Mutating a nanobody against an EfeO-type cupredoxin-like protein

The target is an EfeO-type cupredoxin-like domain-containing protein from an unclassified member of candidate division Zixibacteria.

Target sequence: MGANHPKEEEGIIMEPTTPKKTVAVVTDGESFTVAPGQVTMYAGDTVEFHNLTGQEMTIIFPEINIFGKNMVATAPDETVSLTIPEGFTKYGSYPYAVYFQSRRVFAHASMPIIIIYPRRD

Starting nanobody, numbered sequentially rather than by an antibody scheme: DVQLQASGGGSVQAGGSLRLSCVASQNISTFASMGWYRQVPGSQRERVALITPLTTEFAGSVEGRFTISRDNAKNSIYLQMNNLKPEDSAVYYCRASEFGLYWGQGTQVTVSS

Here is the predicted structure of the unmutated complex.
């Protein structure tokens, strides 16, 4: 048991147990929802946004430095990937927005958030 | 502002292969997504394949027959189309997602039985 078990400080580190984070953007025909509304990430992590709305959308990031981009356009049914730089150290909460150009509306409900924590070694 | 140049279309017998290429006007290493769509007259464009830094995705109708790859040094993506069927005949478009949605001009693929 102990000999076959990787050391806890090396082999069985629970972080990052989810190396990929996924956010779905969906619609019920009247409004648009970002799910989950909060994503926790570490430096070097990647998030995928899945556009399941059937419409073009733009994801808007007020803080450019978390992904190196202020915005990303996404086609209907497209997946886009965004990665936090490995050396990122400005931990905290970063609200973002999802905008639908054809409808001229933002995704409904509270502002979605990316929360960045220091990575445990 | 991203310009995409698609090439490699043509005519082929059913069961044949073609390779499409798409060259971007700038570095693609940080692009959020790139991929291929196709369109037959009278229909909407449909997604065929996409590639991100982490993943590839395919339409169910082409899975197992098509592959997509990326060469960042050449600012290019490729669609390898094997075991082509007449149903694959369409105009194929390269696309990139970054600050906007960018489209290449189409390249015609024609598969005869």
């Amino acid at each position: 048991m102990g000999a076959n078990h990787p050391k806890e400080e090396e082999g069985i580190i629970m972080e990052p147990t989810t190396p990929k984070k996924t956010v779905a953007v969906v619609t019920d025909g009247e409004s648009f929802t970002v799910a989950p509304g909060q994503v926790t990430m570490y430096a070097g992590d990647t998030v995928e946004f899945h556009n399941l709305t059937g419409q073009e959308m733009t994801i808007i990031f007020p803080e450019i430095n978390i992904f190196g981009k202020n915005m990303v356009a996404t086609a209907p049914d497209e997946t886009v990937s965004l990665t936090i730089p490995e050396g990122f150290t400005k931990y905290g909460s970063y609200p973002y927005a999802v905008y639908f150009q054809s409808r001229r509306v933002f995704a409904h409900a509270s502002m979605p958030i990316i929360i960045i924590y220091p990575r445990r070694d | 502002d991203v310009q995409l140049q698609a090439s490699g279309g043509g005519s082929v017998q059913a069961g044949g292969s073609l390779r499409l290429s798409c060259v971007a006007s700038q570095n693609i290493s940080t692009f959020a997504s790139m991929g291929w769509y196709r369109q037959v007259p009278g229909s909407q464009r449909e997604r065929v394949a996409l590639i991100t830094p982490l993943t590839t995705e395919f339409a169910g109708s082409v899975e197992g027959r098509f592959t997509i790859s990326r060469d960042n040094a050449k600012n290019s993506i490729y669609l390898q189309m094997n075991n082509l069927k007449p149903e694959d005949s369409a105009v194929y478009y390269c696309r990139a997602s970054e600050f906007g949605l960018y489209w290449g001009q189409g390249t015609q693929v024609t598969v005869s039985s």

All structures and mutation effects described here come from computation, and none from experiment.

The first candidate puts A32Y into the starting nanobody, which is the reference until something improves on it. On a quick pass, the mutation is predicted to hurt binding badly. Ala32, in CDR1, rests against target Val80 and shares a backbone hydrogen bond with target Ser81. With tyrosine, the binder cannot be placed reliably, perhaps because this arrangement leaves little room for a ring.

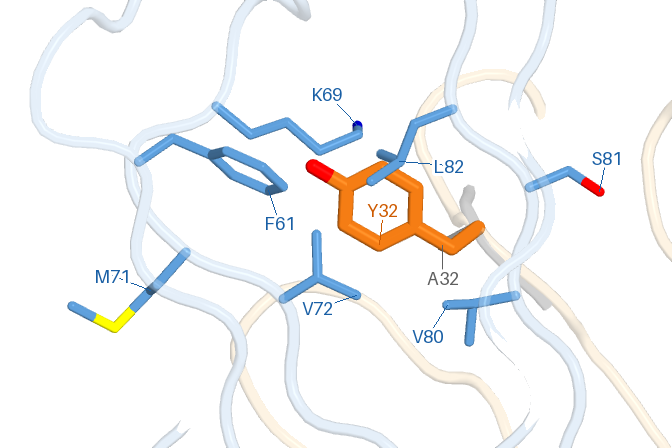
A32Y overlaid on the reference pose near target Val72, Val80 and Ser81, with the old side chain gray, the new one orange and target residues blue. Here and below, any dashes link polar atoms that lie close in one sampled model; only those that persist from model to model count as bonds in the text.

For L101Y, the predicted change in binding is a large decrease. Leu101, in CDR3, lies against target Glu56, Ala73, Thr74 and Ala75. The candidate has no dependable bound structure, which suggests that a long, flat ring cannot stand in for a branched aliphatic side chain here.

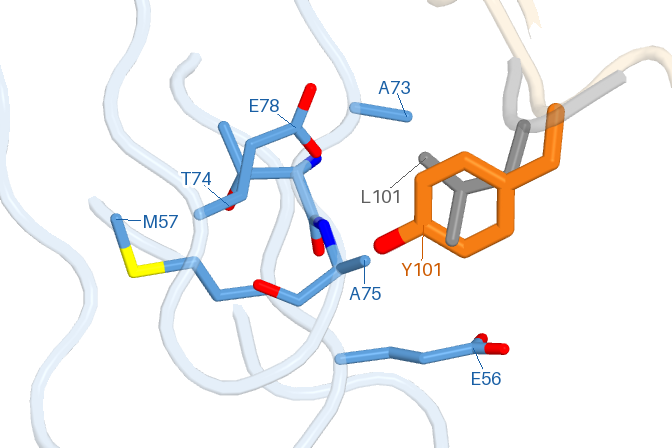
L101Y beside target Glu56, Ala73, Thr74 and Ala75.

When L101N is introduced, the modelled complex is far weaker, and its geometry becomes uncertain. Asparagine is close to leucine in size but polar, so the target patch around Ala73 and Ala75 probably needs a nonpolar partner as well as a suitable shape.

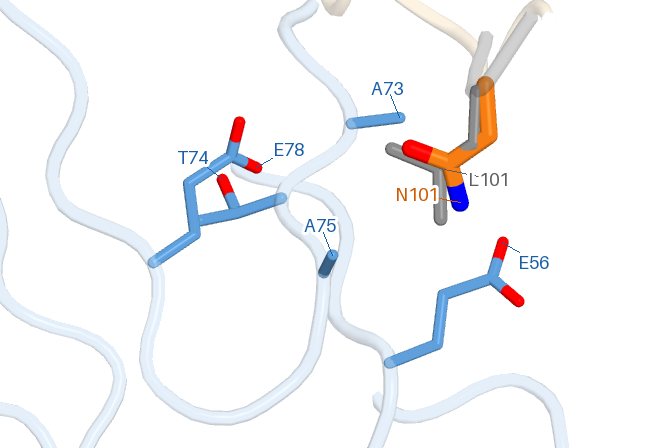
L101N overlaid on the reference pose near target Glu56, Ala73 and Ala75.

The binder with E98F is predicted to fall far short of the reference. Glu98, in CDR3, lies along target Lys69 and forms a salt bridge with it, while its backbone pairs with that of target Ala73. Phenylalanine has no charge to offer the lysine, which may be part of why no clear binding mode emerges.

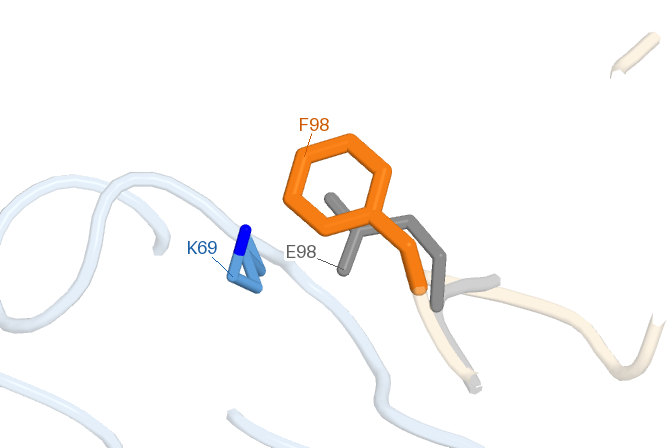
E98F overlaid on the reference pose beside target Lys69.

As far as predicted binding goes, T52D is strongly detrimental. Thr52, in CDR2, both touches target Ser81 and hydrogen-bonds to it. Aspartate gives up the hydroxyl donor and methyl group for a charge that is costly to bury, a plausible reason why this candidate finds no settled position.

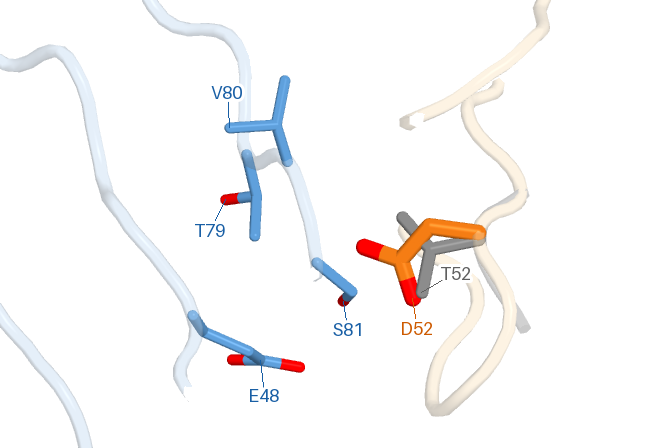
T52D overlaid on the reference pose near target Glu48, Thr79 and Ser81.

Adding T30I to the binder is expected to make binding much weaker. Thr30, in CDR1, hydrogen-bonds to target Lys69 through its backbone. Isoleucine could in principle do the same, so the contacts do not explain why the docking becomes unreliable.

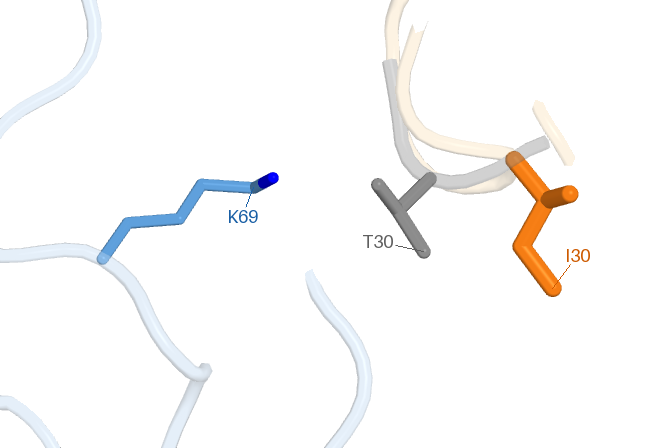
T30I overlaid on the reference pose beside target Lys69.

At first look, G100A is predicted to help binding. Gly100, in CDR3, only grazes target Ala73, and alanine does no more, so no new contact accounts for the gain. Alanine allows fewer backbone conformations than glycine and may steady the loop. This candidate becomes the reference.

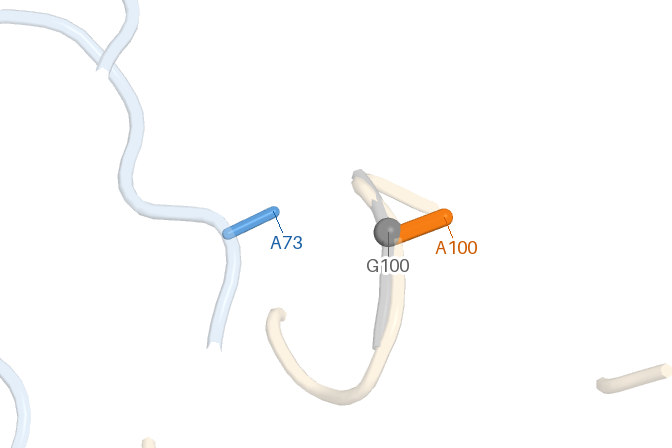
G100A beside target Ala73.

The computed effect of S97T on binding is a large decrease. Ser97, in CDR3, hydrogen-bonds to target Glu78. Threonine keeps the hydroxyl, yet the model cannot position this binder with confidence. The added methyl group may crowd the site or turn the hydroxyl away from its partner.

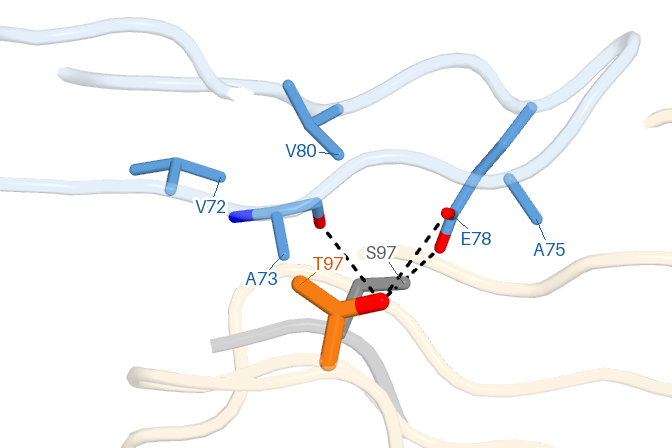
S97T near target Val72, Ala73 and Glu78.

When A32Y is introduced into the reference carrying Ala100, the predicted complex is tighter. Where alanine contacts target Val80, the tyrosine spreads across target Val72, Val80 and Leu82, a nonpolar patch well suited to a ring, and it also hydrogen-bonds to the backbone of target Ser81.

The binder shifts as well. The backbones of its Ser29 and Phe31 take over from Thr30 in bonding to target Lys69, and framework Tyr37 replaces binder Ser33 as a partner for target Glu78. Only G100A separates this candidate from the first, so a mutation's effect can reverse with its background, perhaps here because Ala100 favors the shifted arrangement. The reference now carries A32Y/G100A.

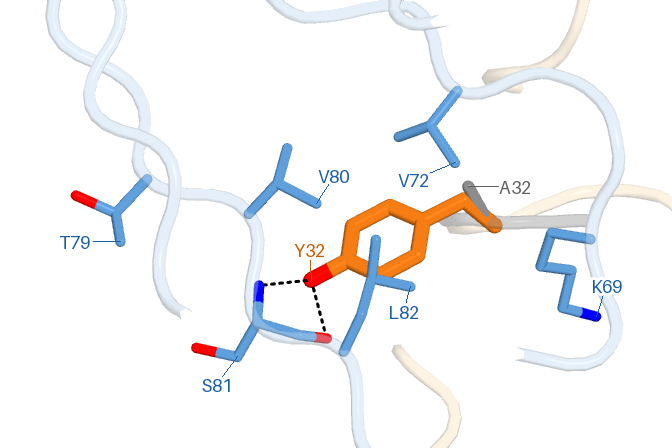
A32Y near target Val72, Val80 and Leu82, with the previous binder overlaid on the new pose.

The binder with E98W is predicted to underperform the reference by a wide margin. Glu98 now leans on target Met71 and retains its backbone pairing with target Ala73. Tryptophan might seem a good neighbor for methionine, but it yields no trustworthy complex. Together with E98F, this suggests that bulky aromatics suit the position poorly.

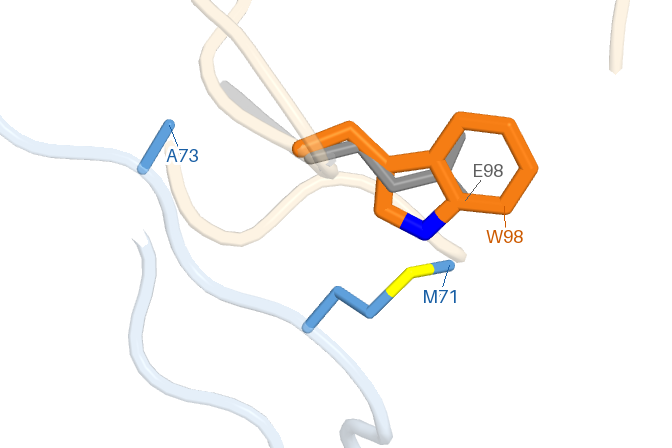
E98W overlaid on the reference pose near target Met71 and Ala73.

For computed binding to the target, L101F is highly detrimental. Leu101 still covers target Glu56 and Ala73 through Ala75, and now also bonds to that glutamate through its backbone. Phenylalanine leaves the binder's placement in doubt despite being nonpolar, so leucine's shape appears to matter too.

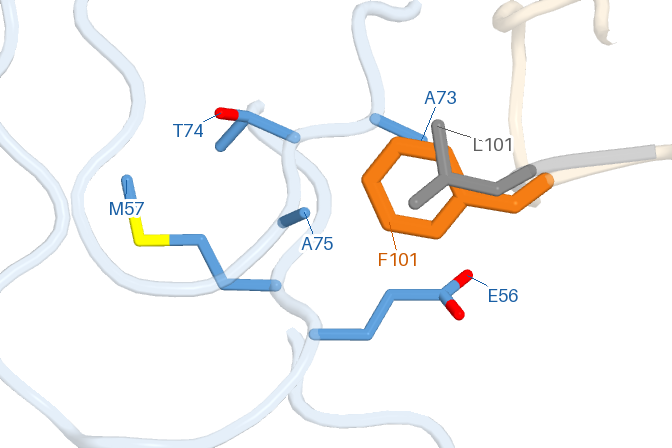
L101F overlaid on the reference pose near target Glu56, Thr74 and Ala75.

Adding S29Q is expected to weaken binding. Serine and glutamine at this CDR1 position make the same backbone hydrogen bond to target Lys69. The longer side chain gains nothing, and the contacts leave the loss unexplained.

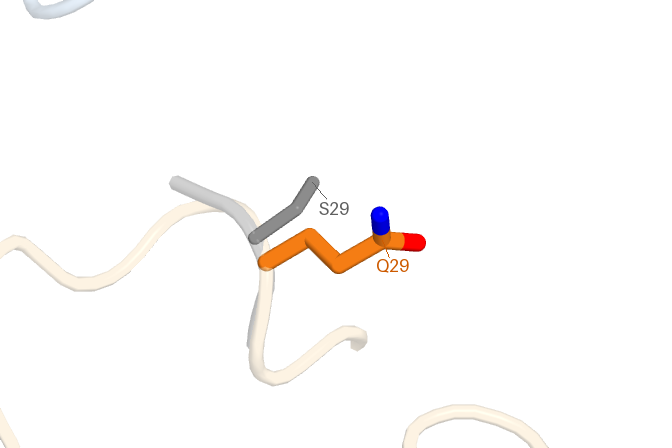
S29Q, with no target residue close enough to be drawn.

A quick reading of the prediction for F99Y is that it hurts binding severely. Phe99, in CDR3, nestles against target Met71, Tyr99 and Gln101, and its backbone hydrogen-bonds to target Thr58 and Gln101. One added hydroxyl is enough to leave the complex poorly defined, possibly because this site has no room or partner for a polar group.

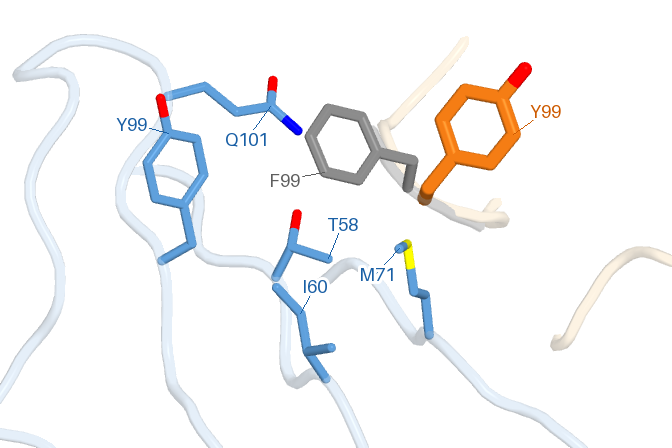
F99Y among target Thr58, Ile60, Met71, Tyr99 and Gln101.

For P53D, the predicted change in binding is an increase. Pro53, in CDR2, scarcely reaches target Lys69, whereas aspartate forms a salt bridge with it. Pairing that positive charge apparently outweighs a lost contact between binder Leu54 and target Ser81. The mutation is kept, making the reference A32Y/P53D/G100A.

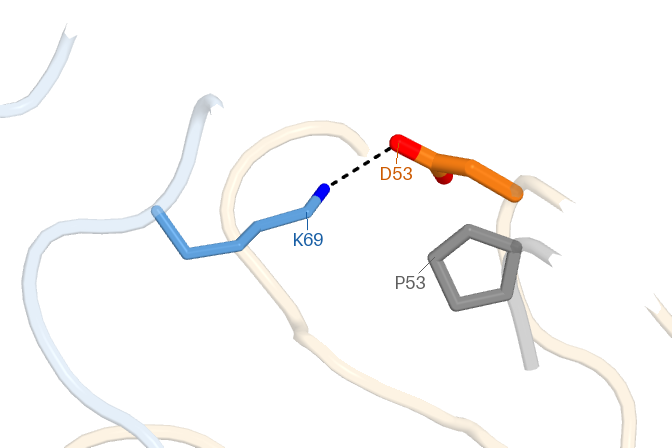
P53D beside target Lys69.

When F99E is introduced, the modelled complex is much weaker. Glutamate gives up the phenylalanine's contacts with target Thr58, Met71, Tyr99 and Gln101, and instead lies against target Lys69 in a salt bridge. The binder moves, bringing its Tyr32 against that lysine and its Ser33 back to target Glu78. It also loses the bonds from its Ser29 and Phe31 to the lysine and from its Tyr32 to target Ser81. Another salt bridge seems a poor trade for the ring's packing and these hydrogen bonds.

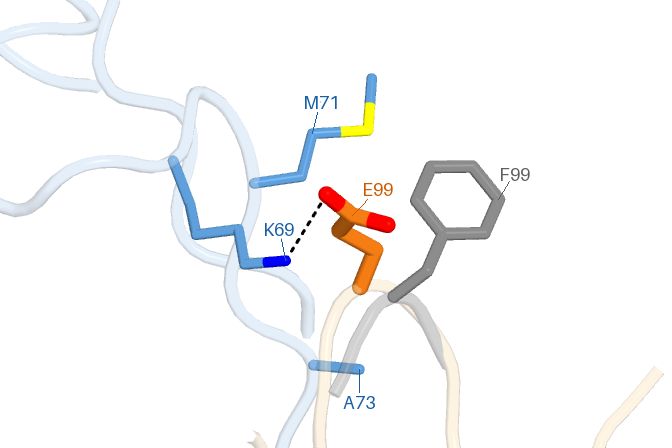
F99E near target Lys69, Met71 and Ala73, with the previous binder overlaid on the new pose.

The binder with D53Y roughly matches the reference in predicted binding. The salt bridge disappears, but tyrosine rests on target Lys69 and Leu82 and hydrogen-bonds to the backbone of target Thr83. Binder Leu54 also gains contact with target Ser81 and Thr83. These contacts appear to make up for the charge pair without surpassing it, and the reference keeps Asp53.

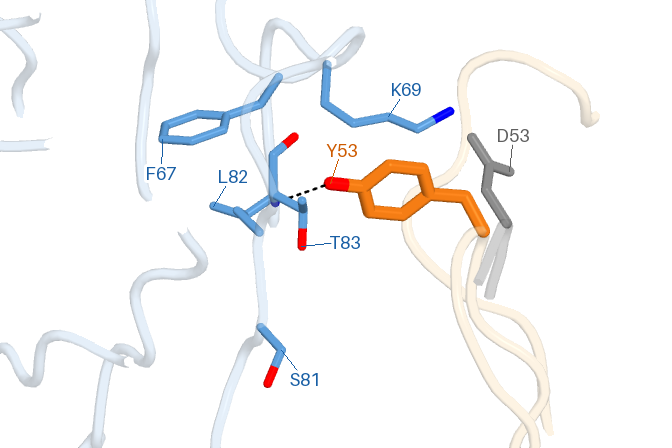
D53Y near target Lys69, Ser81, Leu82 and Thr83.

Adding L101P is expected to weaken binding greatly. Proline lacks both the backbone NH that can donate a hydrogen bond to target Glu56 and leucine's reach across target Ala73 through Ala75. Either loss, or a kink in CDR3, could explain why no convincing complex is found.

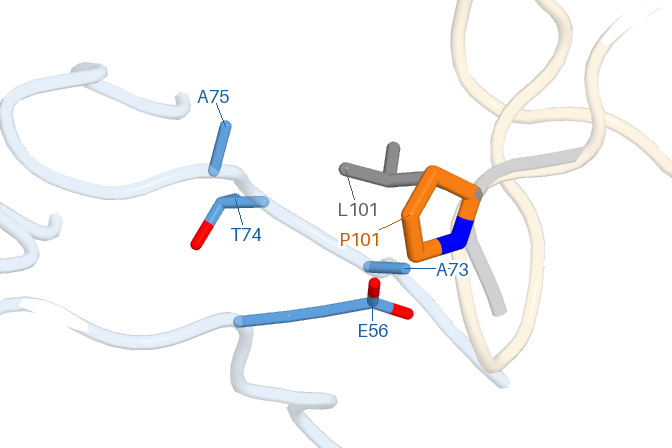
L101P overlaid on the reference pose near target Glu56, Ala73, Thr74 and Ala75.

In brief, S97G is predicted to hurt binding a great deal. In the current reference, Ser97 hydrogen-bonds to the backbone of target Ala73. Glycine removes the hydroxyl and may loosen the loop, and the binder's orientation becomes uncertain. Since threonine also fares poorly, the position seems to need a hydroxyl with minimal bulk.

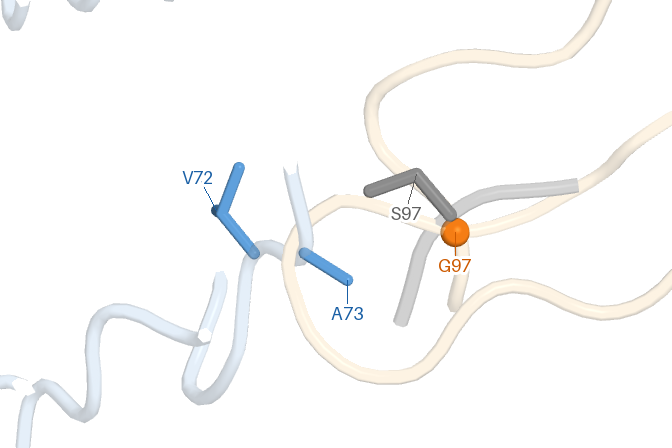
S97G overlaid on the reference pose near target Val72 and Ala73.

The computed change in binding for Y32N is a steep decrease. Tyr32 spans target Val72, Val80 and Leu82 and bonds to the backbone of target Ser81. Asparagine gives no reliable fit. Although it can form hydrogen bonds, it is probably too short and polar to cover that patch.

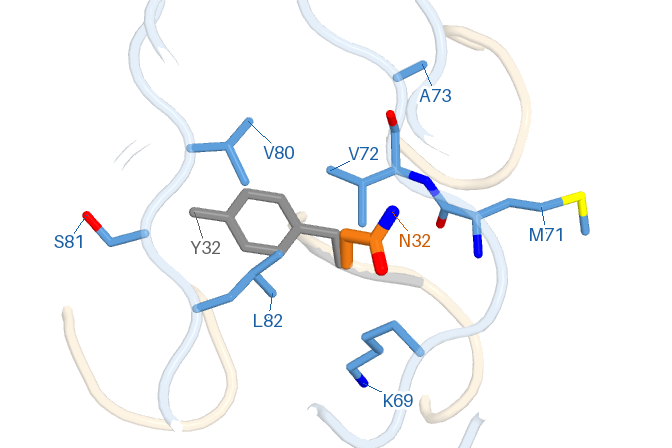
Y32N overlaid on the reference pose near target Val72, Val80, Ser81 and Leu82.

The best design overall is A32Y/P53D/G100A. It is predicted to bind far better than the starting nanobody, and its interface is modelled with confidence.

Final sequence: DVQLQASGGGSVQAGGSLRLSCVASQNISTFYSMGWYRQVPGSQRERVALITDLTTEFAGSVEGRFTISRDNAKNSIYLQMNNLKPEDSAVYYCRASEFALYWGQGTQVTVSS

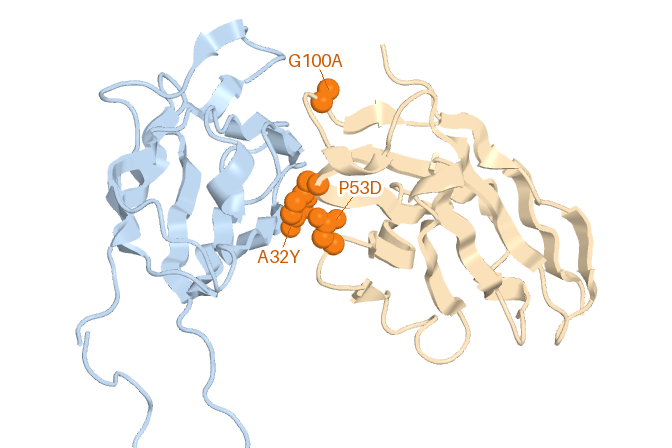
The whole final complex, with the target pale blue, the binder pale orange and the side chains of A32Y/P53D/G100A as orange spheres.

Against this target, the predictions favor a binder whose CDR3 fits closely along the target strand from Met71 to Thr74. In that loop they favor a small hydroxyl at Ser97, glutamate over a large aromatic at position 98, an unsubstituted ring at Phe99, alanine over glycine at position 100, and a branched nonpolar side chain at Leu101.

Elsewhere on the binder, they favor tyrosine at position 32 to cover target Val72, Val80 and Leu82, provided Ala100 is present. Target Lys69 is met by the backbones of binder Ser29 and Phe31 and by position 53, where a charged aspartate and a well-packed tyrosine serve about equally. Binder Tyr37 and Arg95 hold target Glu78 in the model, although no mutation tests them.

The predictions argue against rings or asparagine at binder position 101, added polarity at 99, a bulkier or absent side chain at 97, and a short polar residue at 32. They also disfavor aspartate at 52 and the larger side chains tried at 29 and 30, even though those two positions meet the target through their backbones.